User: A lone tryptophan sits among arginines at the binding site of this helix-turn-helix domain-containing protein. How does a minibinder fit there?

Target: MEDWVVRIVFPSTPDALRASKARNDRLALDWKFVERRTGATLVATQTLRRRTASSALAKAARMVEWIQRVAEAEIDPISVSVHPDGTPEQVPELVTLAEIAVQLGVSRQRVQQLSKQTWFPPPVARTKSGPIYTLADAMQLQRVRETKKGNSYGRQSAD

Starting binder: FLDELDEIMEGASLKELQEMLQRLKEMMADLKENGGGMSKKARDEMEEALDDAMDLASVDIAVEKRKIRRAEASQ

Predicted structure:
Amino acid sequence: MEDWVVRIVFPSTPDALRASKARNDRLALDWKFVERRTGATLVATQTLRRRTASSALAKAARMVEWIQRVAEAEIDPISVSVHPDGTPEQVPELVTLAEIAVQLGVSRQRVQQLSKQTWFPPPVARTKSGPIYTLADAMQLQRVRETKKGNSYGRQSAD
Amino acid sequence: FLDELDEIMEGASLKELQEMLQRLKEMMADLKENGGGMSKKARDEMEEALDDAMDLASVDIAVEKRKIRRAEASQ
Repeated sequence: MEDWVVRIVFPSTPDALRASKARNDRLALDWKFVERRTGATLVATQTLRRRTASSALAKAARMVEWIQRVAEAEIDPISVSVHPDGTPEQVPELVTLAEIAVQLGVSRQRVQQLSKQTWFPPPVARTKSGPIYTLADAMQLQRVRETKKGNSYGRQSAD
Repeated sequence: FLDELDEIMEGASLKELQEMLQRLKEMMADLKENGGGMSKKARDEMEEALDDAMDLASVDIAVEKRKIRRAEASQ
């Protein structure tokens, strides 16, 4: 038996909000309101004791059904995930090159050129539609770029 | 297993659900105390099944209590 952290993300609807306020001694979910680029979400987490990741994920799917009973509504989750307990949250908020281009105010072609530079943060994953980066790295890239356009003090020394 | 329990619990009264939860707690305690004769895999699978059954019963108890409270408020 191992400990797993289950994370279930719901859209921030009235039904999901009602579910987040319900109390159940055995389904002691920790609910957080999280603002995302695509809208506000409600994130439910709980630690489970399961043999495998597959067993933990199957229970997470059943927990969605149980949450819907509590809310008396069908609430379709945006995502359901598990990771081993004691491991830091490994799935930060993610962005594409196109989203980075919008953040930097440059063309997609320009950001693709920038992504080849040694100082550009490495992707955390590659998909069929391209490389994926963390939002944190994209924001740091934007801060560094804005600092270089202005009078830089303490540039690059920390990162 | 959980599908079968869910069907049984669907028609159960609050009292029946509370009795089922208590029995499930006793079965879990017995598994932990007396389960040494089972293989590790069998014990772990039974523990998972009992844990899931207790969660299901607890959710259904909460739902049933809410139904009773609403029915009383409507009188």

Expert: Mostly through its third helix, whose acidic side chains face the target's arginines while V59 and L56 cover that tryptophan, W66. All structures and binding changes here are computed, and none is confirmed by measurement.

User: What does the first step, E45A+E48R+D52E, do?

Expert: It is predicted to diminish binding sharply, leaving no reliable pose. The binder's E48 originally nestles among the target's M1, R50 and R51, hydrogen-bonding to S55 and the R51 backbone. An arginine there probably meets repulsion, though the other mutations may contribute.

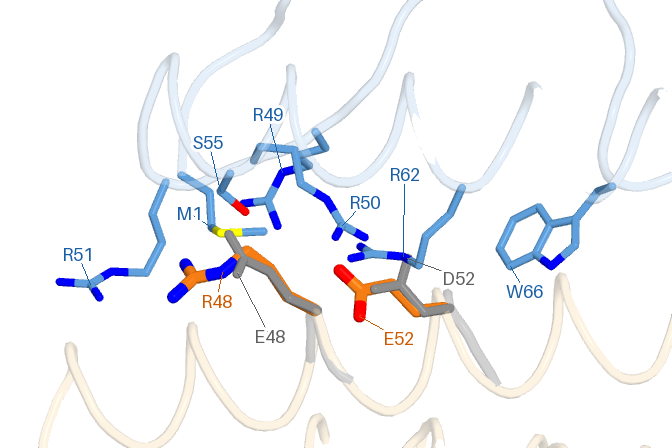
E48R and D52E, overlaid on the earlier pose near target R50, R51 and R62, with old side chains gray, new ones orange and target residues blue. In every panel, a dashed line is a polar contact in that particular model; some don't hold up in repeat predictions, and the text doesn't count them.

User: And E10A+A62H?

Expert: This pair is predicted to boost binding and becomes the working design. Position 10 makes no lasting contact either way, while H62 newly reaches the target's V70. That plausibly helps, although the binder's L2, D6 and L56 lose contacts.

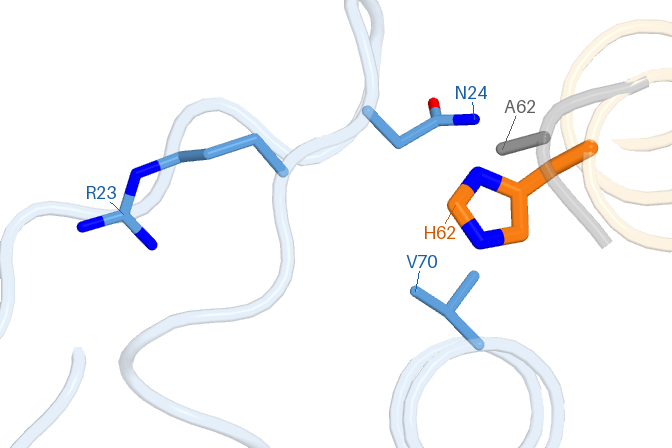
A62H beside target R23, N24 and V70.

User: What about K40F+E45K+E47K+L56Y?

Expert: Binding is predicted to diminish. Y56 leans on the target's R62 and W66, but K47 forfeits the salt bridge to R49. Trading acids for lysines likely suits this positive patch poorly.

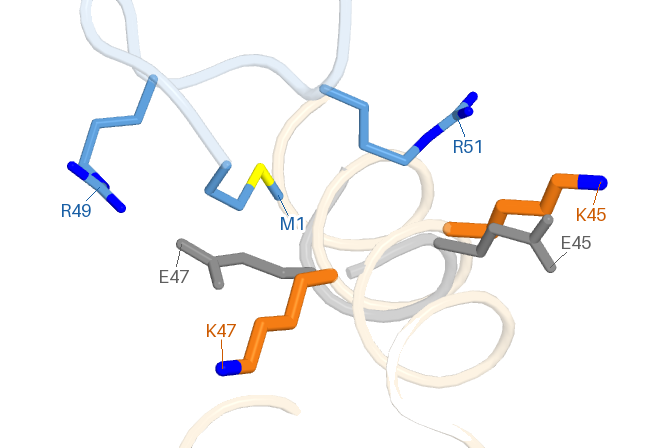
E47K and E45K near target M1, R49 and R51.

User: How does D44E+M54E+S58G+H62F fare?

Expert: Predicted binding is essentially unchanged, so the working design stays. E44 and E54 add salt bridges to the target's R51 and R26, while G58 loses serine's side-chain hydrogen bond to N24. F62 still touches V70. Gains and losses may cancel.

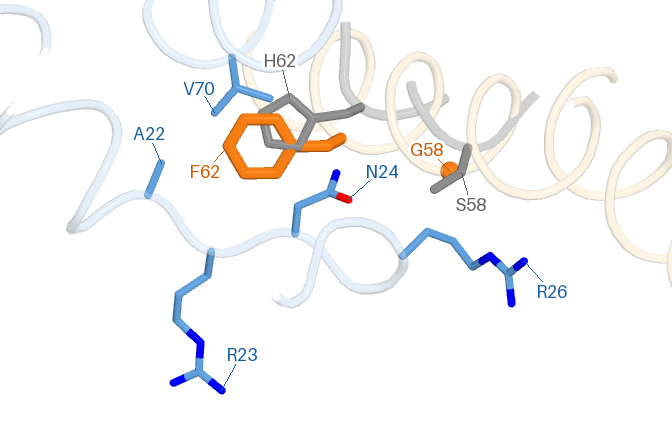
H62F and S58G by target R23, N24, R26 and V70.

User: And E47R+E48I+R66L+R70Y?

Expert: These are predicted to diminish binding greatly, with no dependable pose. They remove charge partners at both ends of the interface: the acids facing the target's R49 and R51, and the arginines facing its E72.

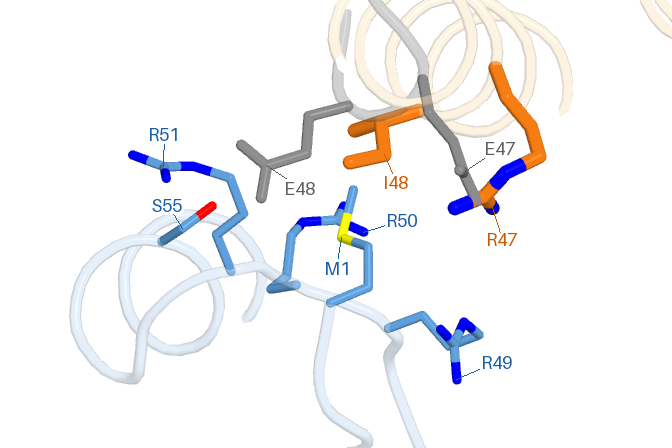
E48I and E47R near target M1, R49, R50 and R51.

User: What happens with D44V+E48A+D52L+R66L?

Expert: Predicted binding diminishes steeply, and the binder's placement is again uncertain. Nonpolar side chains cannot replace D52's salt bridges to the target's R50 and R62, or E48's hydrogen bonds.

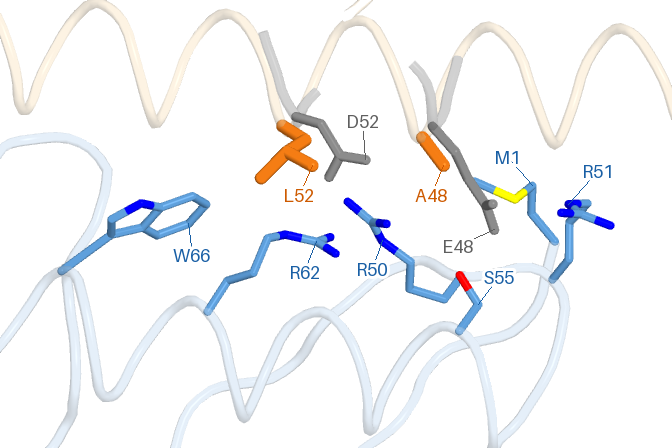
E48A and D52L, overlaid on the earlier pose near target R50, R51, S55 and R62.

User: And E45D+E47Q+D52E?

Expert: The combination is predicted to diminish binding. D45 pairs with the target's R51 and E52 keeps its salt bridges, but neutral Q47 loses the one to R49, a possible cause.

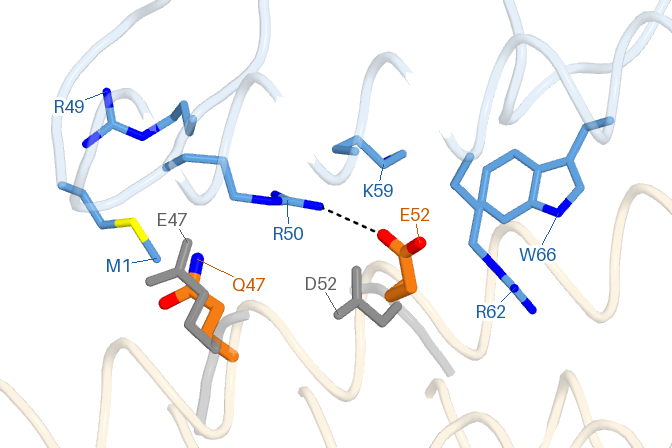
D52E and E47Q with target R49, R50 and R62.

User: What does E48Y+D55Q+V59I do?

Expert: It is predicted to diminish binding severely. Y48 loses glutamate's links to the target's R51 and S55, and the binder's neighbouring D44 slips off R51. Q55 trades salt bridges to R26 and K59 for hydrogen bonds, probably a poor exchange on so positive a surface.

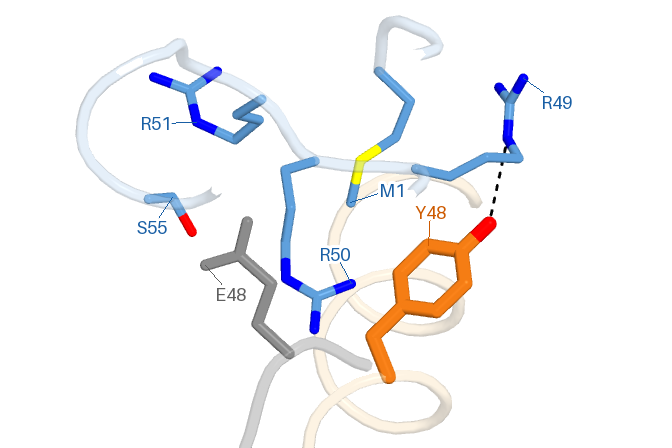
E48Y among target M1, R49, R50, R51 and S55.

User: And D52E+V59I+D60E?

Expert: Binding is predicted to hold about level, and nothing is carried forward. I59 spreads onto the target's L27 and E65, perhaps offsetting E52's lost salt bridges. E60 still pairs with R69 but approaches the like-charged E65.

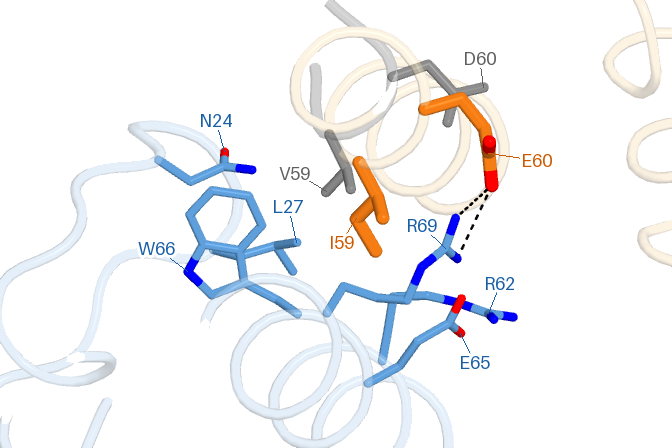
V59I and D60E near target L27, E65, W66 and R69.

User: How about E47M+D52E+R66H?

Expert: This set is predicted to diminish binding substantially. Salt bridges to the target's R49, R62 and E72 disappear. H66 also loses arginine's hydrogen bonds to the R69 and V70 backbone, probably for lack of reach.

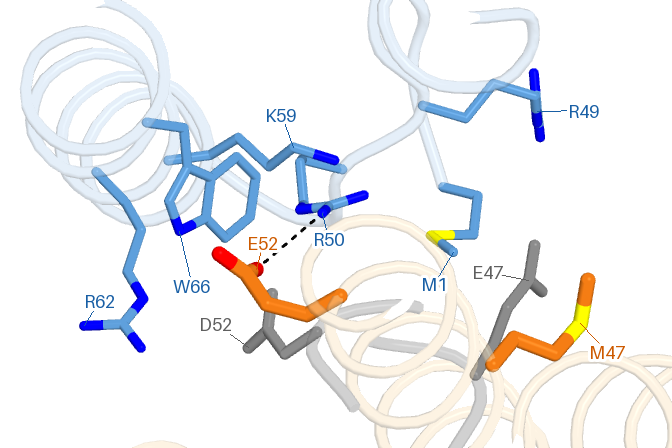
D52E and E47M near target R49, R50 and R62.

User: And R23Q+K41R+D60N?

Expert: They are predicted to boost binding and join the working design. The mutated residues' contacts don't explain why: Q23 is off the interface, R41 nears the target's like-charged R51, and N60 gives up a salt bridge to R69. Elsewhere, the binder's D6 regains R69, L2 regains R62 and D52 regains K59, which may compensate.

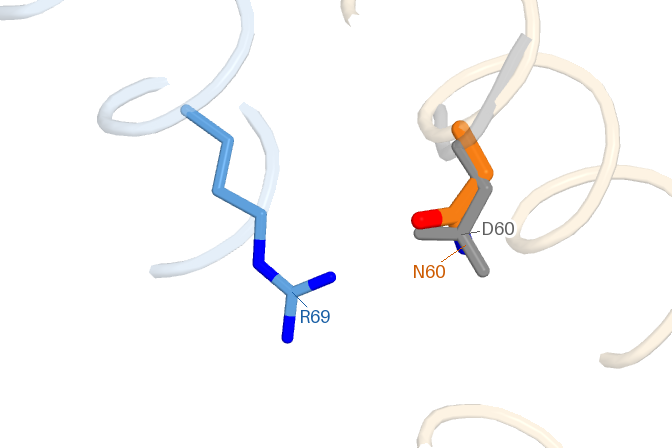
D60N beside target R69.

User: What about D55Y+V59A+N60G?

Expert: Predicted binding diminishes heavily. Y55 makes new hydrogen bonds but lacks the charge to pair with the target's R26 and K59. Small A59 only grazes W66, where valine covered L27, W66, R69 and V70, so hydrophobic burial probably suffers too.

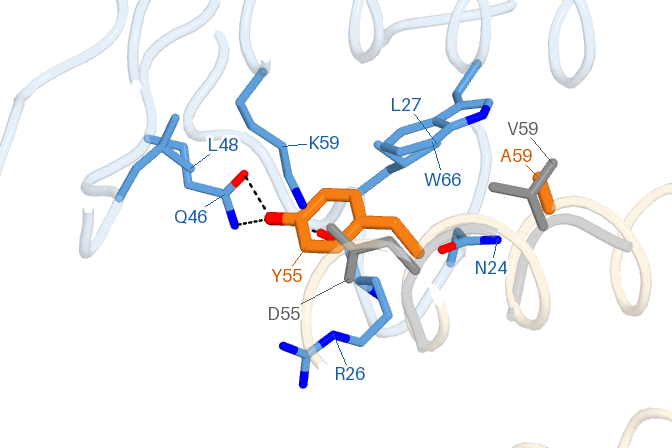
D55Y and V59A around target R26, L27, K59 and W66.

User: And K40E+R41H+E48H?

Expert: These are predicted to diminish binding markedly. H48 hydrogen-bonds to the target's R49 backbone instead of the R51 backbone and S55, and the binder's D44 and E45 lose R51. The glutamate seems to hold this end in place.

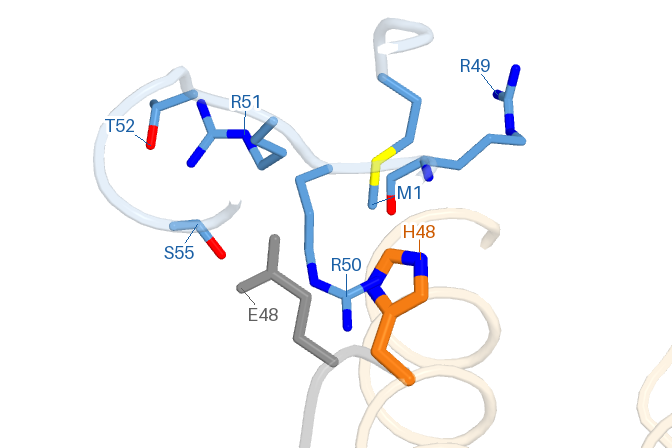
E48H among target R49, R50, R51 and S55.

User: What does D6Y+H62F do?

Expert: It is predicted to diminish binding. Y6 loses the salt bridge to the target's R69. F62 still meets V70 but cannot make histidine's hydrogen bonds to the R23 and V70 backbone. H62F also appeared in a neutral step, so its share is unclear.

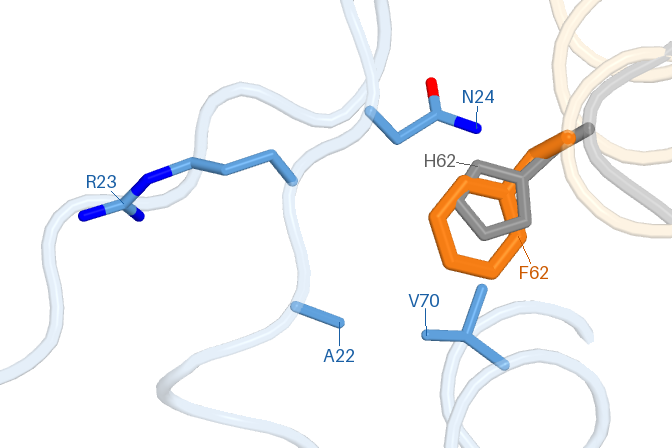
H62F beside target R23, N24 and V70.

User: And E48H+M54W+D55E?

Expert: Binding is predicted to diminish sharply. H48 again shifts to the target's R49 backbone, while E55 keeps K59 but loses R26. W54 lies against R26 as methionine did.

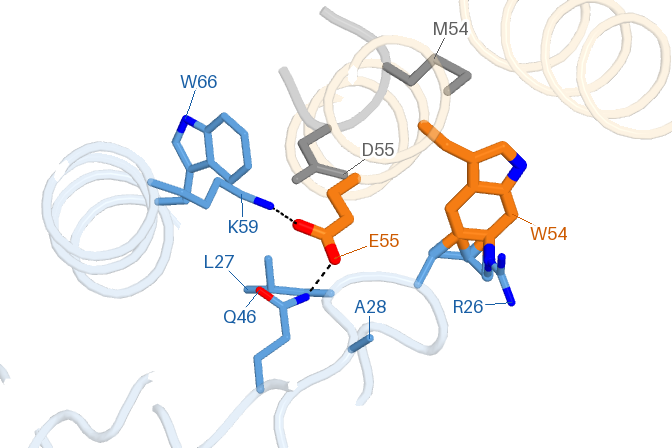
D55E and M54W near target R26, K59 and W66.

User: How does E19A+K32L+V63E+K67R fare?

Expert: It is predicted to boost binding, and all four enter the working design. Only E63 contacts the target, forming a salt bridge with R69, which valine merely brushed. That is the likeliest reason, though the binder's L2 also gains W66.

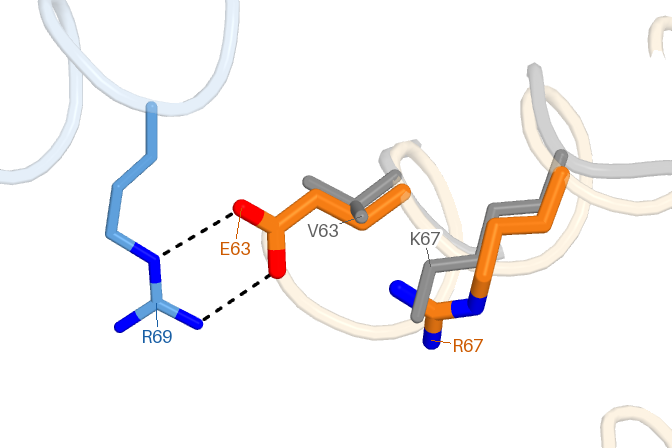
V63E and K67R near target R69.

User: And D55E+L56M?

Expert: The pair is predicted to diminish binding greatly. M56 touches the target's W66 as leucine did, though L2 loses it. E55 again gives up R26, suggesting that aspartate's shorter length suits the space between R26 and K59.

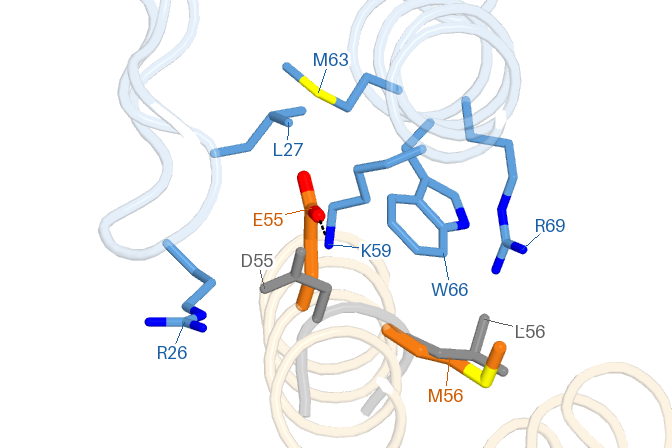
D55E and L56M around target R26, K59 and W66.

User: Which design is best overall, and what does this target want?

Expert: The best carries E10A+A62H, R23Q+K41R+D60N and E19A+K32L+V63E+K67R, together predicted to boost binding greatly over the start.

Final binder: FLDELDEIMAGASLKELQAMLQQLKEMMADLLENGGGMSKRARDEMEEALDDAMDLASVNIHEEKRRIRRAEASQ

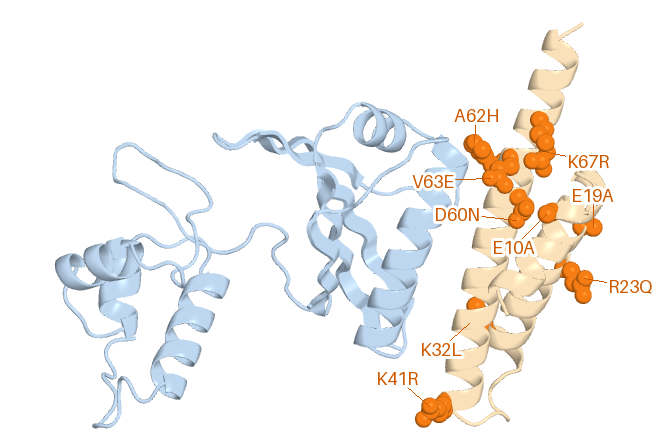
The final complex, with the target pale blue, the binder pale orange and side chains that differ from the start as orange spheres.

The predictions favor an acidic face on the binder's third helix, above all glutamate at 48, by the target's R51 and S55, and aspartate at 55, between R26 and K59. Every variant replacing either fares far worse, though always alongside other mutations. The binder's E47 pairs with R49, while its D52 and the unvaried D51 pair with R50 and K59.

Further along, the predictions favor valine or isoleucine at 59 over the target's W66, histidine at 62 against V70, glutamate at 63 facing R69, and arginine at 66 facing E72. They disfavor neutral or positive residues at 47 and 48, a longer or uncharged residue at 55, and probably smaller side chains at 59 and 66.